Researcher: The target is the toxin ParE: MFIRITPLALVDLQDIKKYIFAELQNQAAAENTLRKIIAAYKKLADVPFLGSSLATKIDVPTDYRFLISGAYLIFYKIEDRYISISRIIYGKRDYAKILFGELA

The starting binder is a nanobody, numbered sequentially along its chain: QVQLQESGGGLVQAGGSLRLSCAASGHNSRNFTMGWFRQAPGKEREFVGAIAVAISLTSYADSVKDRFTISRDNAKNTVYLEMNNLKPEDTAVYYCAAEGGYAGLELRPERVDYWGQGTQVTVSS

How does it sit?

Modeller: The nanobody's CDR2 lies against the target's helices. Its A54 meets target L10, I55 nestles among L13, Q14 and L34, and L57 rests on E31, L34 and R35. The loop's backbone hydrogen-bonds to target Q14, K17 and R35. In CDR1, N31 also touches target L10. In CDR3, A103, L105 and R111 meet target I5, I38 and F2 respectively, while E106 forms a salt bridge with target K42.

These structures and all effects on binding are computed estimates, untested by experiment. Each candidate is compared with the template, meaning the best design so far.

Researcher: Does L57G/E106K make the binder stickier?

Modeller: No, it is predicted to be far less sticky, with no reliable pose. Glycine removes the side chain covering target E31, L34 and R35, and lysine puts a positive charge where glutamate paired with target K42. Either could be costly.

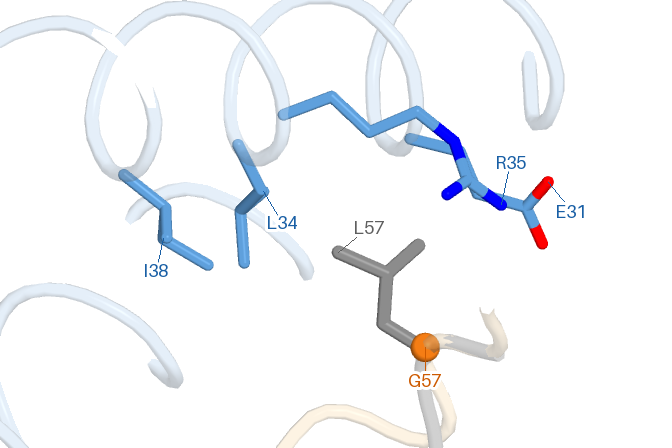
L57G laid onto the earlier pose by target E31, L34, R35 and I38, with the old side chain gray, the new orange and target residues blue. Each close-up shows one of several predicted models, with close polar atoms joined by dashes; the text follows the consensus of the predictions, so the two can differ.

Researcher: Does S29I/T33L/A52I improve affinity?

Modeller: Yes, predicted affinity improves, and this becomes the template. Binder positions 29 and 33 make no lasting target contact before or after, while I52 now grazes target L10 and I38. Binder Y102 gains target L10, A103 moves from target I5 to I3, and L57 and L105 lose their packing against target L34 and I38 respectively. The added hydrophobic bulk may reseat the loops, but no single edit can be credited.

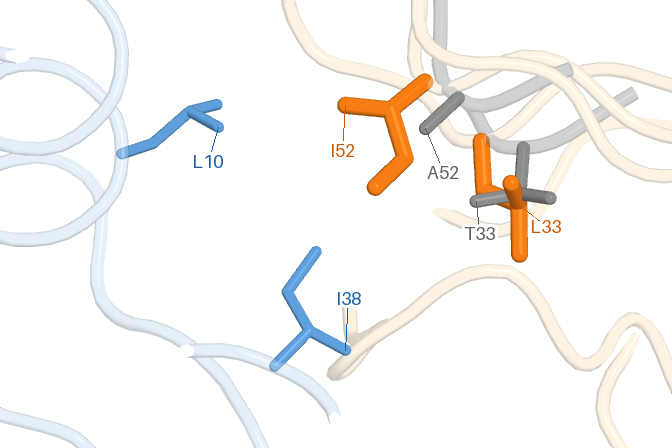
A52I and T33L with target L10 and I38.

Researcher: Would R30Y/L57Y be worth keeping?

Modeller: No, predicted binding declines sharply, and the complex becomes uncertain. Binder R30 donates a hydrogen bond to target Q14, and L57 lies against target E31 and R35. Rigid rings may fit poorly in place of these more flexible side chains.

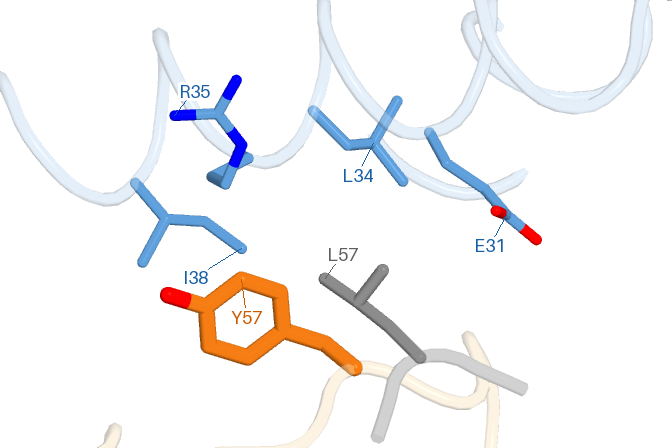
L57Y with target E31, L34, R35 and I38.

Researcher: Is the binder stickier with I55W/G101Q?

Modeller: No, much less sticky in the prediction, which finds no convincing placement. Binder G101 only brushes target I3 and R4, whereas I55 sits among target L13, Q14 and L34 with its backbone bonded to K17. Tryptophan could be too large for that spot.

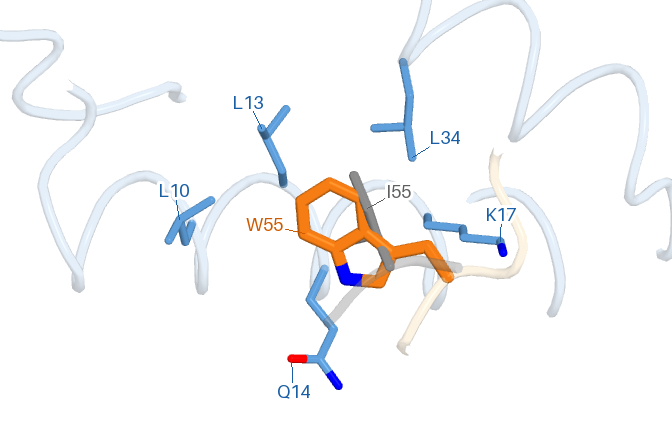
I55W with target L10, L13, Q14, K17 and L34.

Researcher: What does I55T/L105Y do for affinity?

Modeller: Predicted affinity drops steeply, with no trustworthy pose. Threonine at binder position 55 would bring a hydroxyl near target L13 and L34, which offer it no side-chain hydrogen bond. Binder L105 only skims target R35, but a ring there could also interfere.

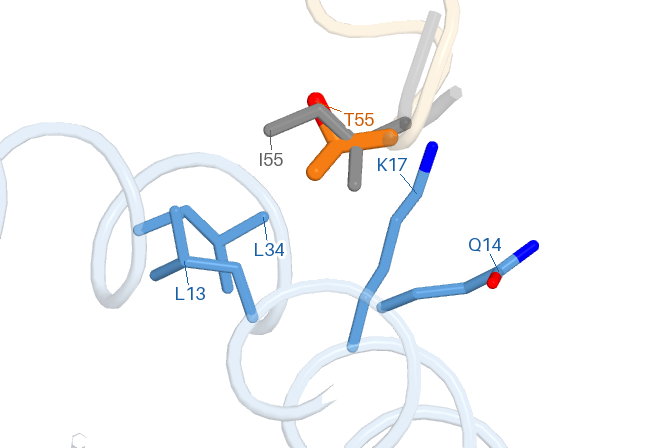
I55T with target L13, Q14, K17 and L34.

Researcher: Is L57F/G104A worth adopting?

Modeller: No, modelled binding declines greatly, and the docking is unresolved. Phenylalanine keeps binder position 57 hydrophobic but presents a broader shape to target E31 and R35. Binder G104 lies just within reach of target I38, where an added methyl might crowd the loop.

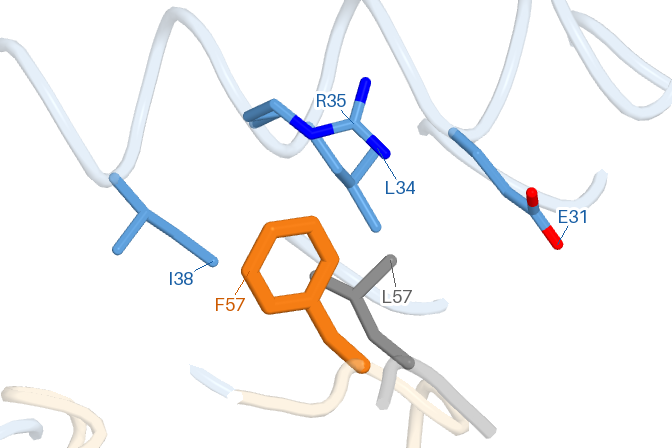
L57F with target E31, L34, R35 and I38.

Researcher: Does L57F/R111K make it stickier?

Modeller: No, it is expected to be far less sticky, again without a dependable pose. Lysine keeps the charge of binder R111 but lacks its flat guanidinium group, which may help against target F2. Both L57F candidates fare badly, which casts suspicion on the ring by target E31 and R35 without isolating it.

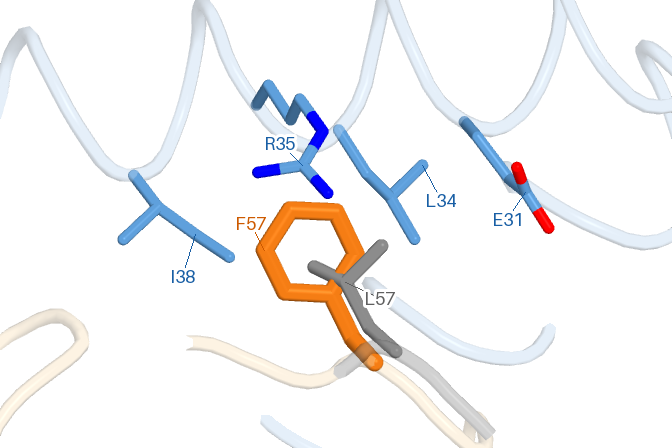
L57F beside target E31, L34, R35 and I38.

Researcher: Does affinity rise with L57R/A103V/R111M?

Modeller: No, computed affinity falls a long way, and no clear complex emerges. Binder A103 touches target I3 and bonds to Y41 through its backbone, so a branched valine may obstruct a close approach. Arginine at 57 brings positive charge near target R35, and methionine alters the contact with target F2. Their effects cannot be separated.

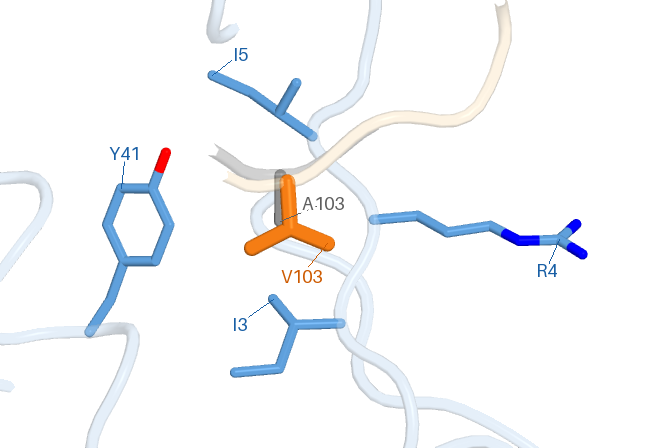
A103V laid onto the earlier pose by target I3, R4, I5 and Y41.

Researcher: Would I55V/A103G be worth keeping?

Modeller: Yes, predicted binding improves, making this the template. Binder V55 retains isoleucine's contacts with target L13, Q14 and L34 and the backbone bond to K17. G103 keeps the bond to target Y41 and trades side-chain contact with I3 for a backbone-to-backbone hydrogen bond. Losing the methyl plausibly lets CDR3 approach the target's strand, though valine may contribute too.

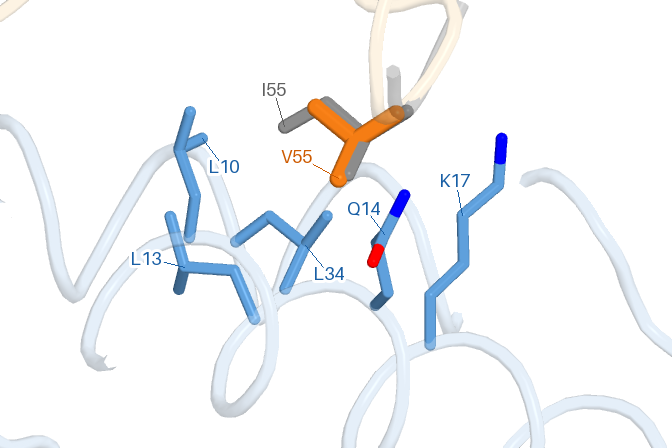
I55V with target L10, L13, Q14, K17 and L34.

Researcher: Does R30Y/S56W add stickiness?

Modeller: No, it is predicted to be much less sticky. Binder Y30 hydrogen-bonds to target Q14, which R30 only grazes in this template. W56, like the serine, makes glancing contact with target K17 and E31. These contacts don't explain the loss, and an extra hydrogen bond evidently guarantees nothing.

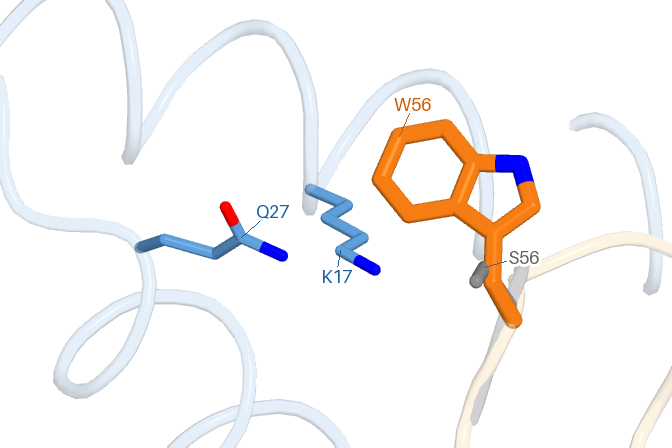
S56W with target K17 and Q27.

Researcher: Does L57R/T58I/G101S improve affinity?

Modeller: No, predicted affinity drops heavily, and the placement is uncertain. Binder L57 rests against target E31 and R35, and T58's backbone bonds to R35. An arginine could pair with the glutamate, but might repel R35 and upset that bond. The isoleucine, or the serine near target I3 and R4, could also be responsible.

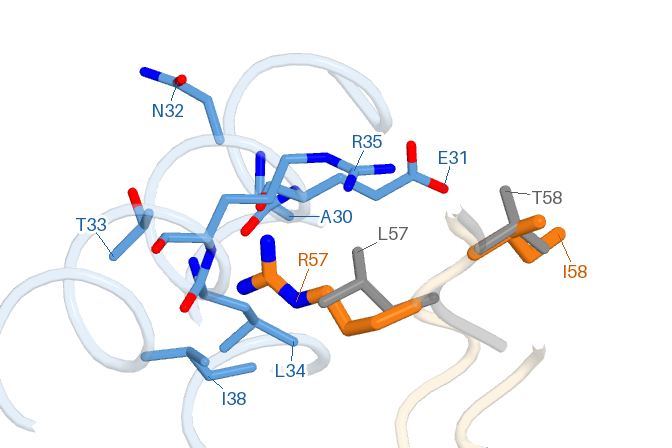
L57R and T58I laid onto the earlier pose by target E31, L34, R35 and I38.

Researcher: Is L57Q/G101F worth taking forward?

Modeller: No, modelled binding declines severely, leaving no credible pose. Glutamine gives up leucine's hydrophobic tip, which probably suits the carbon stems of target E31 and R35. Phenylalanine adds considerable bulk where binder G101 skims target I3 and R4.

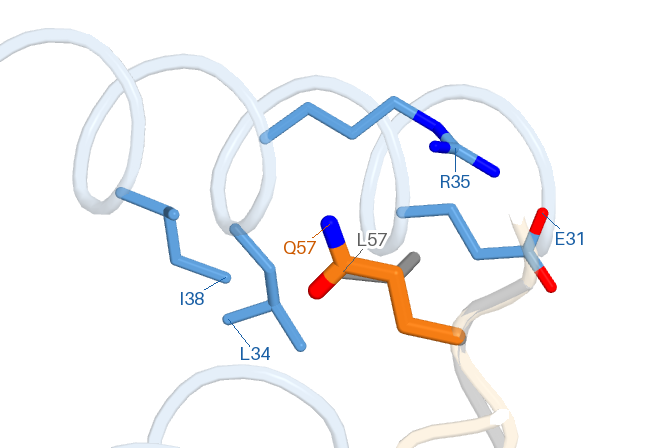
L57Q laid onto the earlier pose by target E31, L34, R35 and I38.

Researcher: Is it stickier with G101Q/R111M?

Modeller: No, it is predicted to be about equally sticky, so the template stays. Binder Q101 still brushes target I3 and R4, and M111 still lies against target F2, suggesting that this contact needs no charge. Binder L57 and L105 regain target L34 and I38, and R108 bonds to the backbone of target I3, without net benefit. Tolerance of G101Q here points toward I55W as the earlier problem, although the template differs.

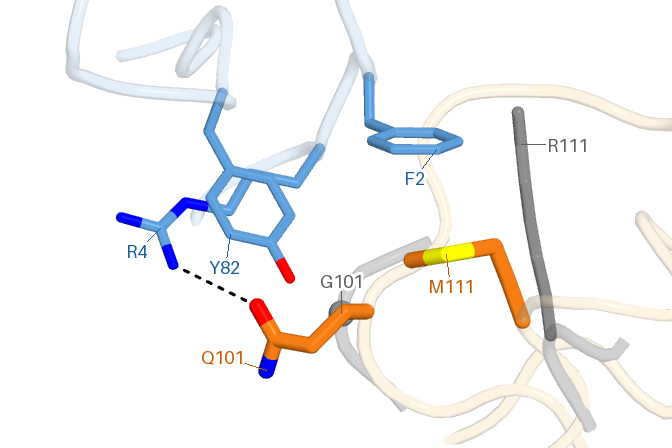
G101Q and R111M with target F2, R4 and Y82.

Researcher: How does affinity respond to G103I/R111S?

Modeller: Predicted affinity drops markedly. Binder I103 pairs its backbone with target I5 and touches I5 and L10, replacing glycine's bonds to I3 and Y41. Binder Y102 loses its own backbone bond and packing with target I5 and meets R4 instead, so the loop appears to slip along the strand. Binder A54 gains packing against target Q14, but S111 loses target F2. Either the slip or that loss could account for the drop.

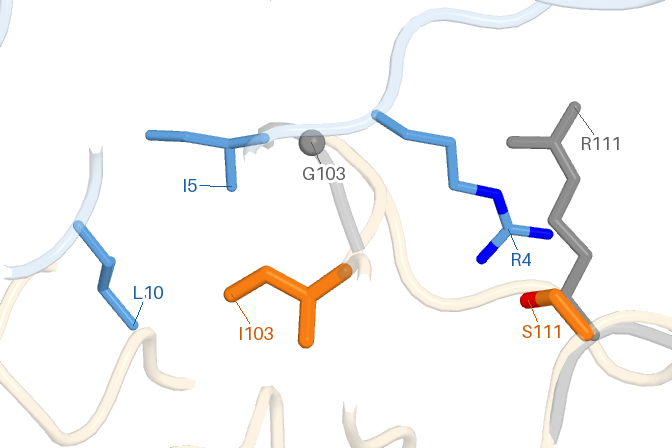
G103I and R111S with target R4, I5 and L10, the old binder laid onto the new pose.

Researcher: Would N28T/Y102F be worth keeping?

Modeller: Yes, predicted binding improves, and it becomes the template. Binder position 28 has no persistent target contact either way. F102 keeps tyrosine's backbone bond to target I5 and its contacts with I5 and L10, while binder N31 settles against L10 again. A ring without a hydroxyl may suit that oily patch, but an indirect effect of T28 remains possible.

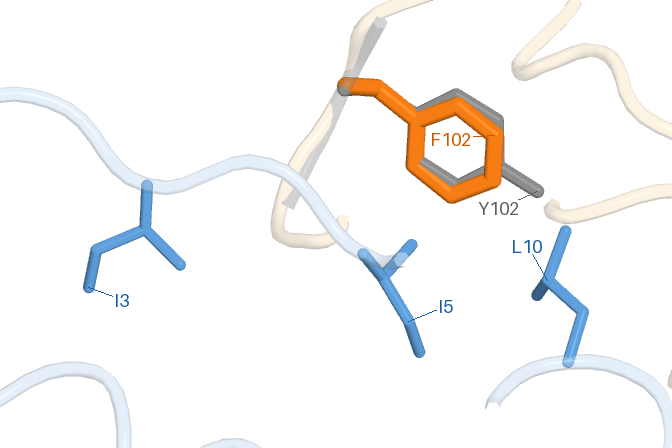
Y102F with target I3, I5 and L10.

Researcher: Does L57F/R111V make it stickier?

Modeller: No, far less sticky by prediction, with no well-defined pose. The ring again replaces leucine beside target E31 and R35, and valine may be too short to reach target F2 as arginine and methionine do.

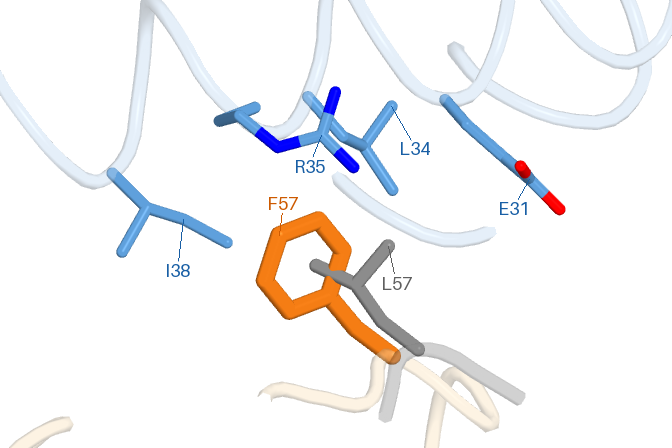
L57F near target E31, L34, R35 and I38.

Researcher: Does L57I/F102Y raise affinity?

Modeller: No, computed affinity drops substantially. Binder I57 keeps target E31 and R35 and adds L34. Y102 keeps its backbone bond and packing with target I5 but loses L10. That loss may matter, but earlier templates accommodate tyrosine, so isoleucine's different branching is also suspect. The contacts don't fully explain so large a decline.

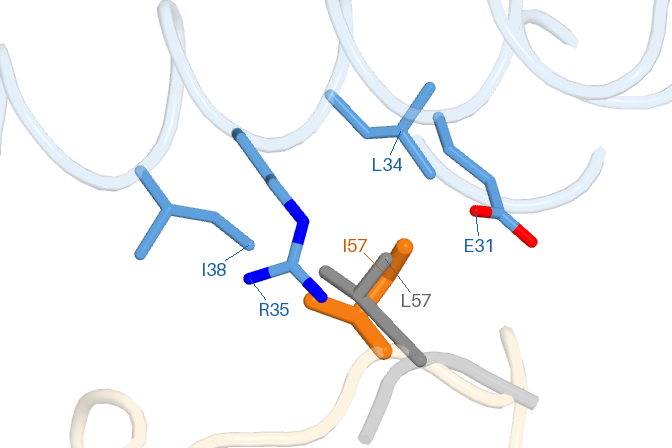
L57I with target E31, L34, R35 and I38.

Researcher: Is N31I/G103L worth adopting?

Modeller: No, predicted binding declines drastically, and the pose is unreliable. Isoleucine might seem suited to binder N31's contact with target L10, but it comes with a bulky leucine where G103 bonds to target I3 and Y41. Crowding there would fit the valine and isoleucine candidates at 103, though N31I may share the blame.

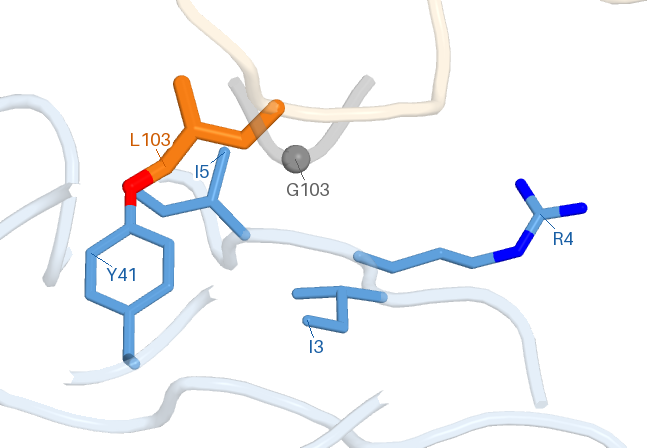
G103L with target I3, R4, I5 and Y41.

Researcher: Which design is best overall?

Modeller: The one carrying N28T/S29I/T33L/A52I/I55V/Y102F/A103G. It is predicted to bind far better than the start, with a confidently modelled interface.

Its sequence is: QVQLQESGGGLVQAGGSLRLSCAASGHTIRNFLMGWFRQAPGKEREFVGAIIVAVSLTSYADSVKDRFTISRDNAKNTVYLEMNNLKPEDTAVYYCAAEGGFGGLELRPERVDYWGQGTQVTVSS

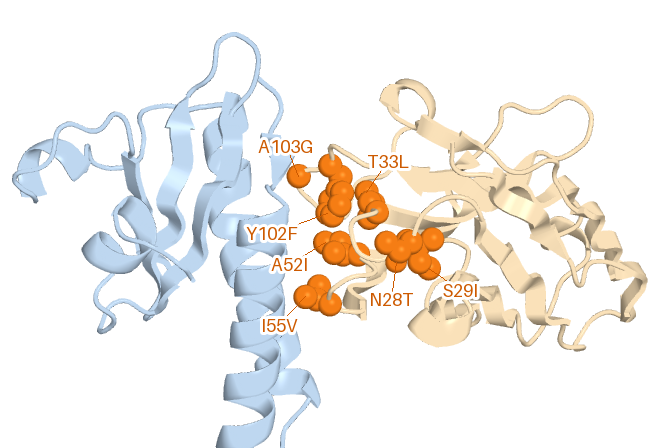
The whole final complex, with the target pale blue, the binder pale orange and side chains that differ from the start as orange spheres.

Researcher: What does this target want from a binder?

Modeller: The predictions favor backbone hydrogen bonds supported by closely fitting hydrophobic side chains. On the helices, binder A54, V55 and T58 bond through their backbones to target Q14, K17 and R35, while N31 and A54 cover target L10. Binder position 55 suits valine or isoleucine against target L13 and L34. Position 57 suits leucine against target E31 and R35, with every candidate replacing it faring far worse.

Along the target's strand, the predictions favor an aromatic residue at binder position 102, phenylalanine in the best design, over target I5 and L10. Glycine beside it at 103 lets the two backbones pair at target I5 and I3. Binder position 111 suits a long side chain, arginine or methionine, reaching target F2.

They argue against tryptophan or threonine at binder position 55, replacing L57, anything larger than alanine at 103, and short side chains at 111. Every candidate combines edits, so these preferences are inferences from recurring patterns.